Mutational analysis of a minibinder against a PaaI family thioesterase

The target was a bacterial thioesterase of the PaaI family. Its binding site lay across strands spanning roughly residues 76 to 81, 100 to 110 and 125 to 132, and included the loop at 103 to 105. The binder was a 94-residue miniprotein. All structures and effects on binding were computed, and none was tested by experiment.

Target sequence: MINRPEIMEGIRRHIQHIGGQENLKILEIEPGHARLSIEVPKEALNLYGNAHGGFLFSLCDIAAGMSTYACEVTNVTQCAGINFVRGINSGTIYVESNIVYKGRHTAVCRVDITGEEEELLVTGNFTMFLGKEI

Starting binder: DDDDSIVRFFGEFDGNSVILGYDKDTGDFFFNIKFPDDDDNEQIFAEYDKEKKELEIVIFNRDDGTVTELAKITNPDYTLESFLSTIAKTIKNR

Computed backbone of the complex, before any changes:
């Protein structure tokens, strides 16, 4: 758990700015780790009734940013690779980011989305540019 | 804003995406290269910490998520040329 209120406030404001994801919940947040949950909104479904890839990608990007921001450093995404392993049309999904490498200027996160039975839906890797310490 | 102290150059080398960076406040250099994914699903990161006088080069395997140290080198004073030359040698010999 992060014990700097200004860091937690920054994390909460970031979520509030992302439209259509107001129900995103922070389950765990520690330096280099974030775990979030959200019930798949109907607005996120594509024409075939499955969660849109862009929606899932944005969740991964959010989690990567949060896990990195929890290290008390500003960050932006440099690049990412993502694999959509299994579709989902409803229910709660869980997004987890863990930093696997962190220097002073770059970090890499592994990000997974799983379903309610822990089935892998999405896996990816996010490379983050690091800025100023907070 | 505070991020103006860091200069990044984006490029391509032999088909691979590269980033070269310089932190004007600290004097740090950093570099990464992303290799295409078919048979070589790797990314290499290098950072020179001027304060510690330490170069660290790591390789990240995107398939299994592992990070392995390729080099940790002490050098009191890198120029951009010697930084890039050292990285190139380390990558070639990996």
């Amino acid at each position: 758990m992060i014990n700097r209120p200004e860091i937690m406030e920054g994390i909460r404001r970031h979520i509030q700015h992302i439209g259509g994801q107001e129900n995103l919940k922070i389950l765990e947040i520690e330096p280099g780790h974030a775990r979030l949950s959200i019930e798949v909104p109907k607005e996120a479904l594509n024409l075939y009734g499955n969660a849109h890839g862009g929606f899932l990608f944005s969740l991964c990007d959010i989690a990567a940013g949060m896990s990195t921001y929890a290290c008390e450093v500003t960050n932006v995404t440099q690049c990412a690779g993502i694999n959509f392993v299994r579709g989902i049309n409803s229910g709660t999904i869980y997004v987890e980011s863990n930093i696997v490498y962190k220097g002073r200027h770059t970090a890499v996160c592994r990000v997974d989305i799983t379903g309610e039975e822990e089935e892998l839906l999405v896996t990816g890797n996010f490379t983050m540019f690091l800025g100023k310490e907070i | 804003d505070d991020d103006d102290s860091i200069v990044r150059f984006f490029g391509e080398f032999d088909g691979n995406s590269v980033i070269l960076g310089y932190d004007k406040d600290t004097g740090d250099f950093f570099f990464n290269i992303k290799f295409p994914d078919d048979d070589d699903n790797e990314q290499i990161f290098a950072e020179y910490d001027k304060e510690k006088k330490e170069l660290e080069i790591v390789i990240f395997n995107r398939d299994d998520g592992t990070v392995t140290e390729l080099a940790k080198i002490t050098n009191p004073d890198y120029t951009l040329e010697s930084f890039l030359s050292t990285i190139a040698k380390t990558i070639k010999n990996r």

At each step a script mutated the best design so far, the incumbent, which was replaced only when a variant outperformed it.

The first step changed Phe10 to Met, Gln43 to Ser and Phe45 to Trp, and predicted binding was far weaker. No reliable complex emerged. Binder Phe10 had rested on target Phe129, while Phe45, in strand 4, had lain among target Tyr101, Thr106, Val108 and Thr127. Tryptophan may have been too large there, although the mutations were not separated.

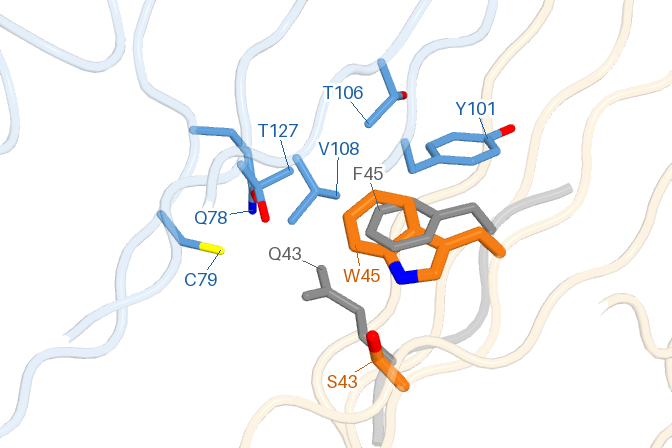
Phe45 to Trp and Gln43 to Ser near target Tyr101, Thr106, Val108 and Thr127, with old side chains gray, new ones orange and target residues blue. In every panel, a dashed line is a polar contact in that particular model; the text goes by what most predictions agree on, which may be fewer bonds.

Changing Phe9 to Glu and Phe60 to Tyr gave a predicted gain and a new incumbent. Position 9 had no persistent contact in either form. In strand 5, Tyr60 kept the ring's packing against target Val100, Val108 and Asn125 and added hydrogen bonds to Arg110 and Asn125. A hydroxyl plausibly suited this border between nonpolar and polar surface.

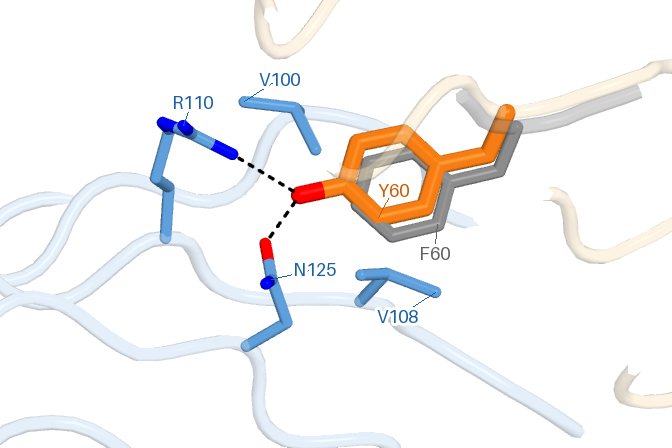
Phe60 to Tyr beside target Val100, Val108, Arg110 and Asn125.

With Glu47 to Asp and Glu51 to Met, predicted binding was weaker. Glu47, in strand 4, had hydrogen-bonded to the backbone of target Arg104, His105 and Thr106. The shorter aspartate missed Thr106, and binder Asp28 and Asp49 lost their salt bridges to Arg104, suggesting that reach mattered. Loop position 51 had only grazed Arg104.

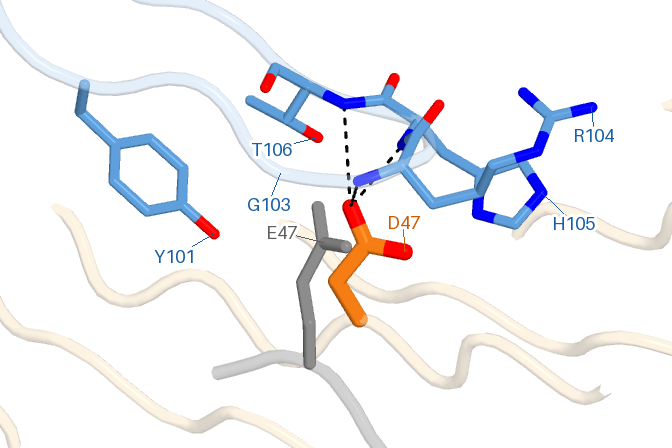
Glu47 to Asp at target Gly103, Arg104, His105 and Thr106.

Phe30 to Asn with Gln43 to Asn produced a much poorer predicted binder. In strand 3, Phe30 had leaned on target His105; Asn30 instead hydrogen-bonded to Gln78, Thr106 and the His105 backbone. Asn43 lost the glutamine's bond to target Thr127, and the binder shifted, drawing its Arg8 and Ile19 off Phe129. The new polar contacts apparently did not compensate.

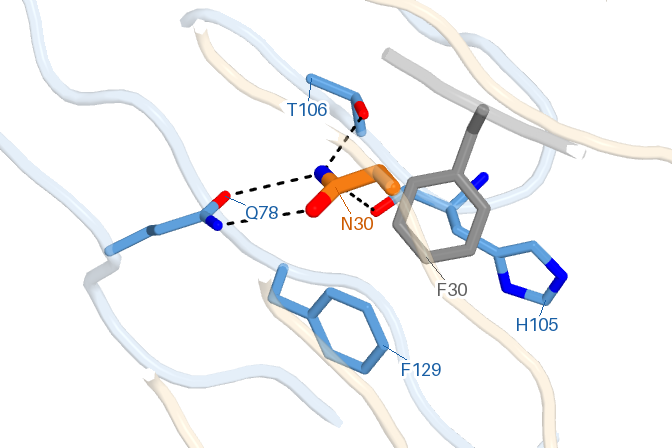
Phe30 to Asn among target Gln78, His105, Thr106 and Phe129.

Ser5 to Gly, Thr26 to Ser and Gly65 to Asn strengthened predicted binding and were carried forward. Loop positions 5 and 26 made little or no contact. In strand 6, Asn65 packed against target Val100 and Arg110, which glycine had scarcely reached. However, binder Tyr60, Arg62 and Asp63 lost hydrogen bonds to Arg110, so the contacts did not fully explain the gain.

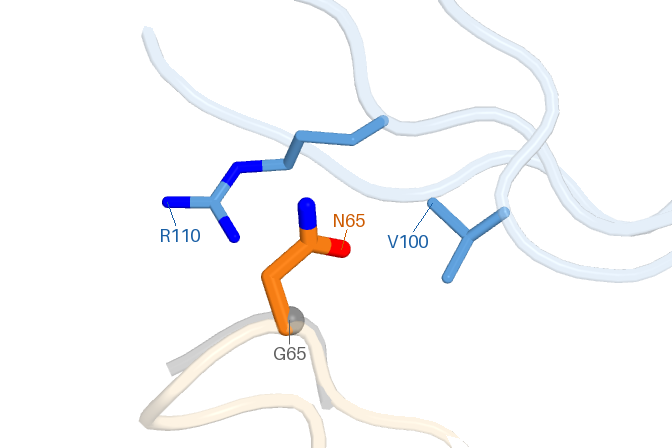
Gly65 to Asn beside target Val100 and Arg110.

Mutating Asp1 to Ser and Asp2 to Leu yielded a better predicted binder, which became the incumbent. Neither aspartate in this terminal loop had held a steady contact in the preceding design. Ser1 remained free, whereas Leu2 settled against target Val76, a nonpolar pairing that may have supplied the gain.

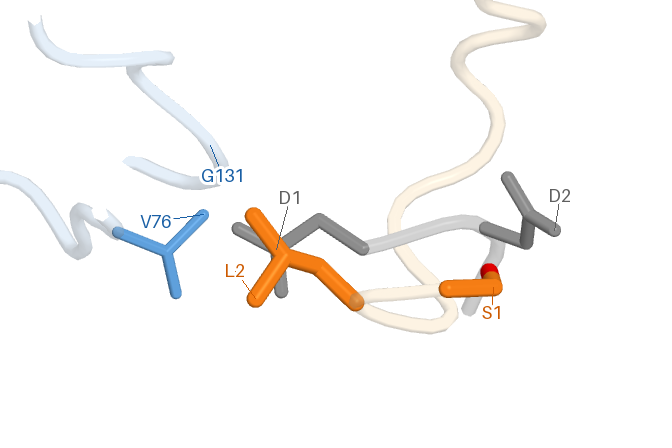
Asp2 to Leu and Asp1 to Ser near target Val76 and Gly131, with the old binder superposed on the new pose.

Leu2 to Phe, Asp4 to Ser and Arg8 to His brought a large predicted loss. Phe2 spread over more of the target, from Asn75 and Val76 to Gly131. Yet Ser4 gave up the aspartate's hold on target Gly131 and Lys132, and His8, in strand 1, lacked the arginine's hydrogen bond to the Leu130 backbone. Binder Phe10 also left Phe129. Broader contact at one position was evidently insufficient.

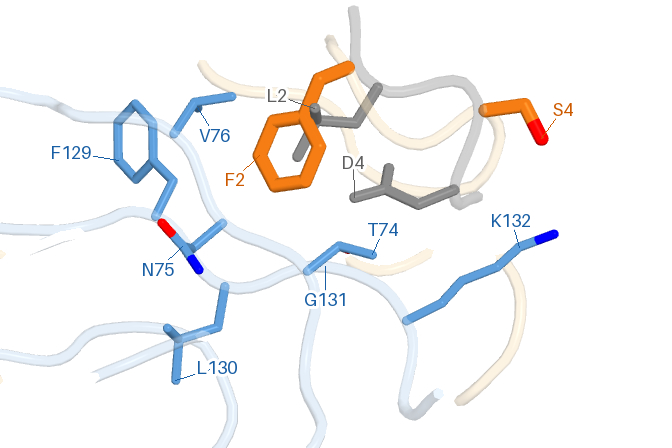
Leu2 to Phe and Asp4 to Ser near target Val76, Phe129, Gly131 and Lys132.

After Leu2 to Ser, Asp28 to Glu and Glu47 to Trp, predicted binding fell sharply. The complex could not be modeled with confidence. The original residues had covered target Val76, paired with Arg104 and bonded to the loop backbone, respectively. An indole cannot accept backbone hydrogen bonds as a carboxylate does, which offered one likely explanation.

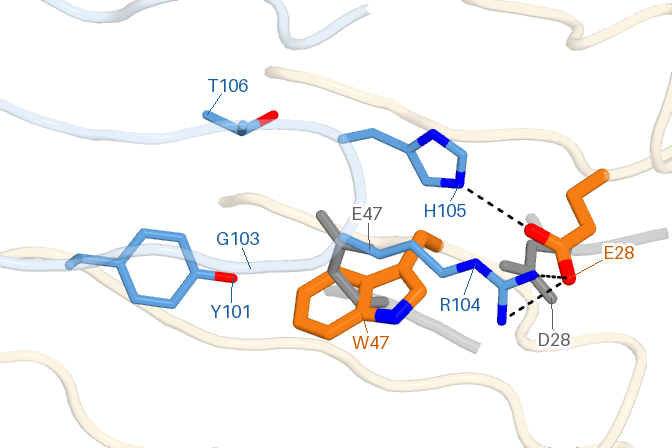
Glu47 to Trp and Asp28 to Glu at target Arg104, His105 and Thr106.

Asn32 to Val and Glu56 to Leu made a poorer predicted binder. Asn32, in strand 3, had hydrogen-bonded to target Gln78, whereas valine, with no polar side-chain group, merely brushed Thr106. Position 56 stayed clear of the target, making the lost bond the likelier cause.

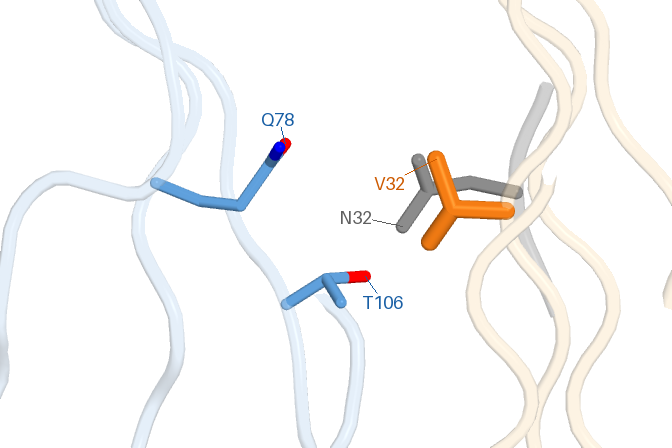
Asn32 to Val near target Gln78 and Thr106.

The step combining Ile19 to Leu, Asp23 to Ser and Glu47 to Tyr left predicted binding much weaker. No dependable pose was found. In strand 2, Ile19 had lain against target Gln78 and Phe129, and Asp23 had hydrogen-bonded to His105. Removing both Asp23 and Glu47 probably deprived the target loop of its polar partners.

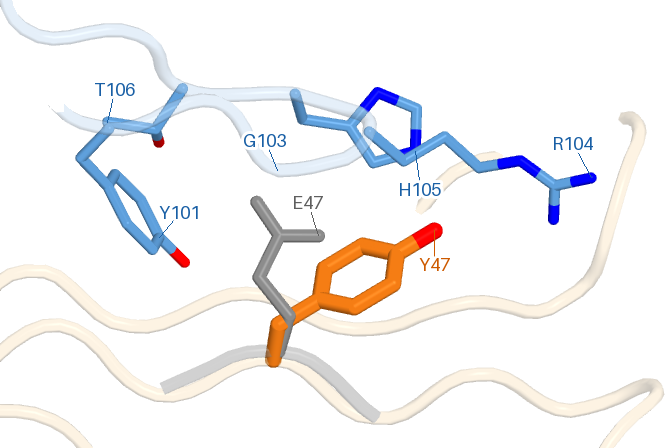
Glu47 to Tyr beside target Tyr101, Arg104, His105 and Thr106.

Arg8 to Leu, together with Asn32 to Val, caused a large predicted loss. Leu8 still touched target Phe129 but could not bond to the Leu130 backbone, and binder Phe10 again left Phe129. The bond to Gln78 also disappeared. Since the earlier variant carrying Val32 had suffered less, Arg8 seemed to contribute more than packing.

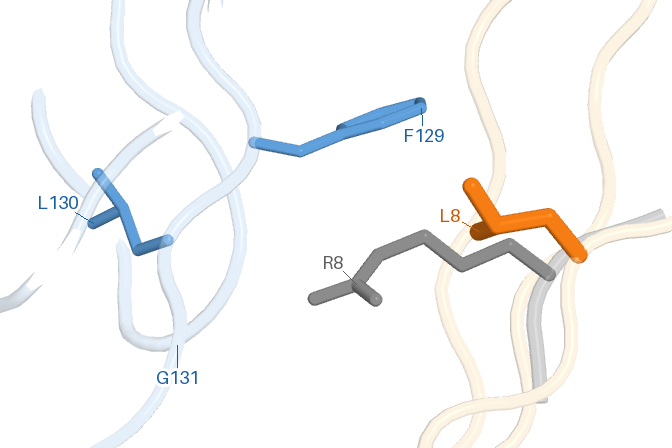
Arg8 to Leu beside target Phe129, Leu130 and Gly131.

Predicted binding was far weaker with Ser26 to Pro and Val67 to Asn. In strand 6, Asn67 traded the valine's contact with target Tyr101 for a hydrogen bond to the Val100 backbone. Pro26 lost a marginal contact with Arg104. Either the missing nonpolar packing or a constrained binder loop could have been responsible.

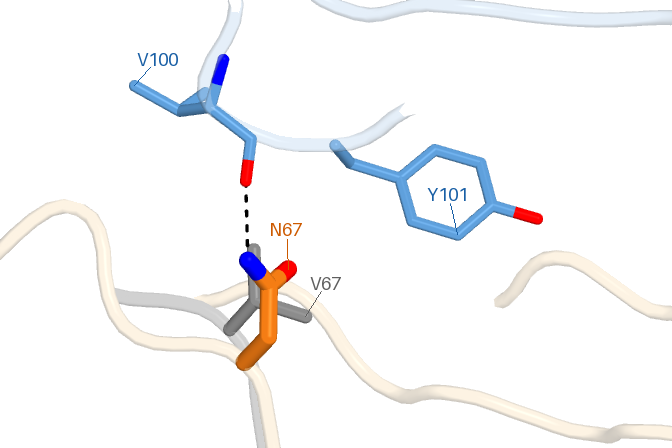
Val67 to Asn near target Val100 and Tyr101.

Arg8 to Gln and Glu47 to Lys gave a far poorer predicted binder. Its placement was uncertain. Lysine would put a positive charge near target Arg104, where the backbone needed an acceptor, and glutamine might not reach Leu130 as arginine had.

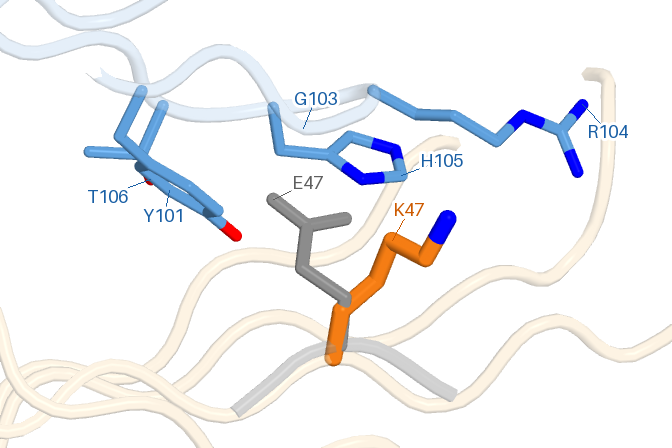
Glu47 to Lys at target Arg104, His105 and Thr106, with the variant superposed on the earlier pose.

Leu2 to Phe, Asp4 to Glu and Phe30 to Leu greatly weakened predicted binding. Phe2 and Leu30 kept their respective contacts with target Val76 and His105, but Glu4 disengaged from Gly131 and Lys132 despite retaining its charge. Binder Asp23 and Gln43 also lost their hydrogen bonds to His105 and Thr127. Conserving chemical class thus did not preserve the fit.

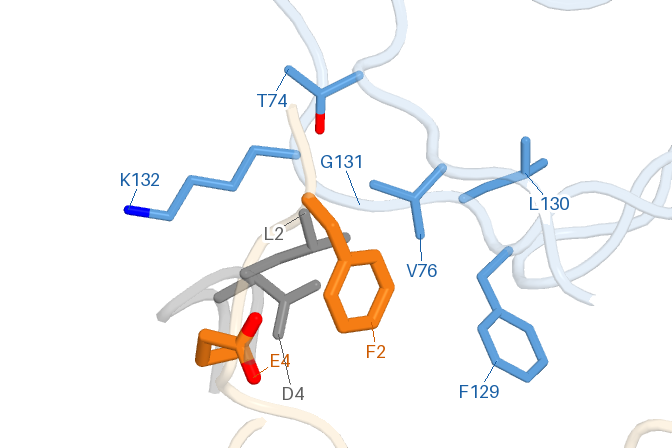
Leu2 to Phe and Asp4 to Glu near target Val76, Gly131 and Lys132.

Asp4 to Asn, Lys34 to Tyr and Arg62 to Lys resulted in a predicted loss. Tyr34, in strand 3, engaged target Gln78 and Cys79, where lysine had made only glancing contact. However, loop residues Asn4 and Lys62 lost their backbone hydrogen bonds to target Lys132 and Arg110, respectively, and binder Phe10 left Phe129. These losses may have outweighed the addition.

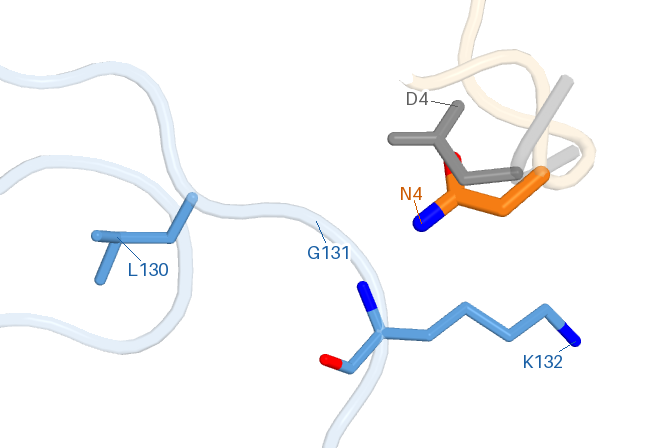
Asp4 to Asn beside target Leu130, Gly131 and Lys132.

With Phe30 to Leu and Glu47 to Arg, predicted binding was much weaker. Modeling gave no convincing arrangement. Both original residues had contacted target His105, and arginine, like lysine, would replace an acceptor with a cation close to Arg104.

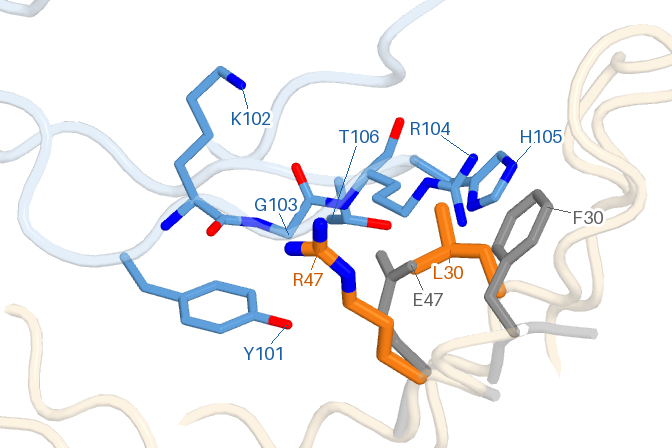
Glu47 to Arg and Phe30 to Leu near target Arg104, His105 and Thr106, with the variant superposed on the earlier pose.

The best design was therefore the incumbent from the sixth step, carrying Ser1, Leu2, Gly5, Glu9, Ser26, Tyr60 and Asn65. It was a far better predicted binder than the start, with a confidently modeled interface in which Tyr60 again bonded to target Arg110.

Final binder: SLDDGIVREFGEFDGNSVILGYDKDSGDFFFNIKFPDDDDNEQIFAEYDKEKKELEIVIYNRDDNTVTELAKITNPDYTLESFLSTIAKTIKNR

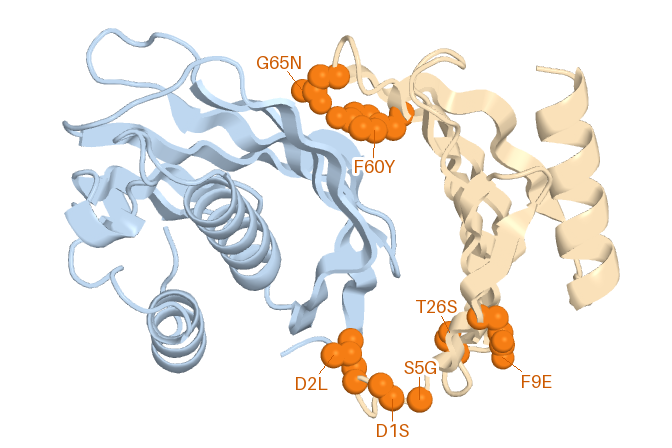
The final complex, with the target pale blue, the binder pale orange and side chains differing from the start as orange spheres.

Although mutations were always tried in combination, the predictions favored a consistent pattern. At the target loop, they favored glutamate at binder position 47 for the backbone of Arg104 to Thr106, aspartates at 28 and 49 for Arg104, and Asp23 and Phe30 for His105. Across the strands, they favored nonpolar packing by binder Phe45 and Val67 on Tyr101, Phe10 and Ile19 on Phe129, and Leu2 on Val76, with Tyr60 spanning Val108 and Arg110. Binder Asp4, Arg8, Asn32, Gln43 and Arg62 supplied hydrogen bonds to target Lys132, Leu130, Gln78, Thr127 and Arg110, respectively. The predictions argued against shorter, aromatic or basic residues at 47, against replacing Asp4 or Arg8, and against exchanging established packing for new hydrogen bonds.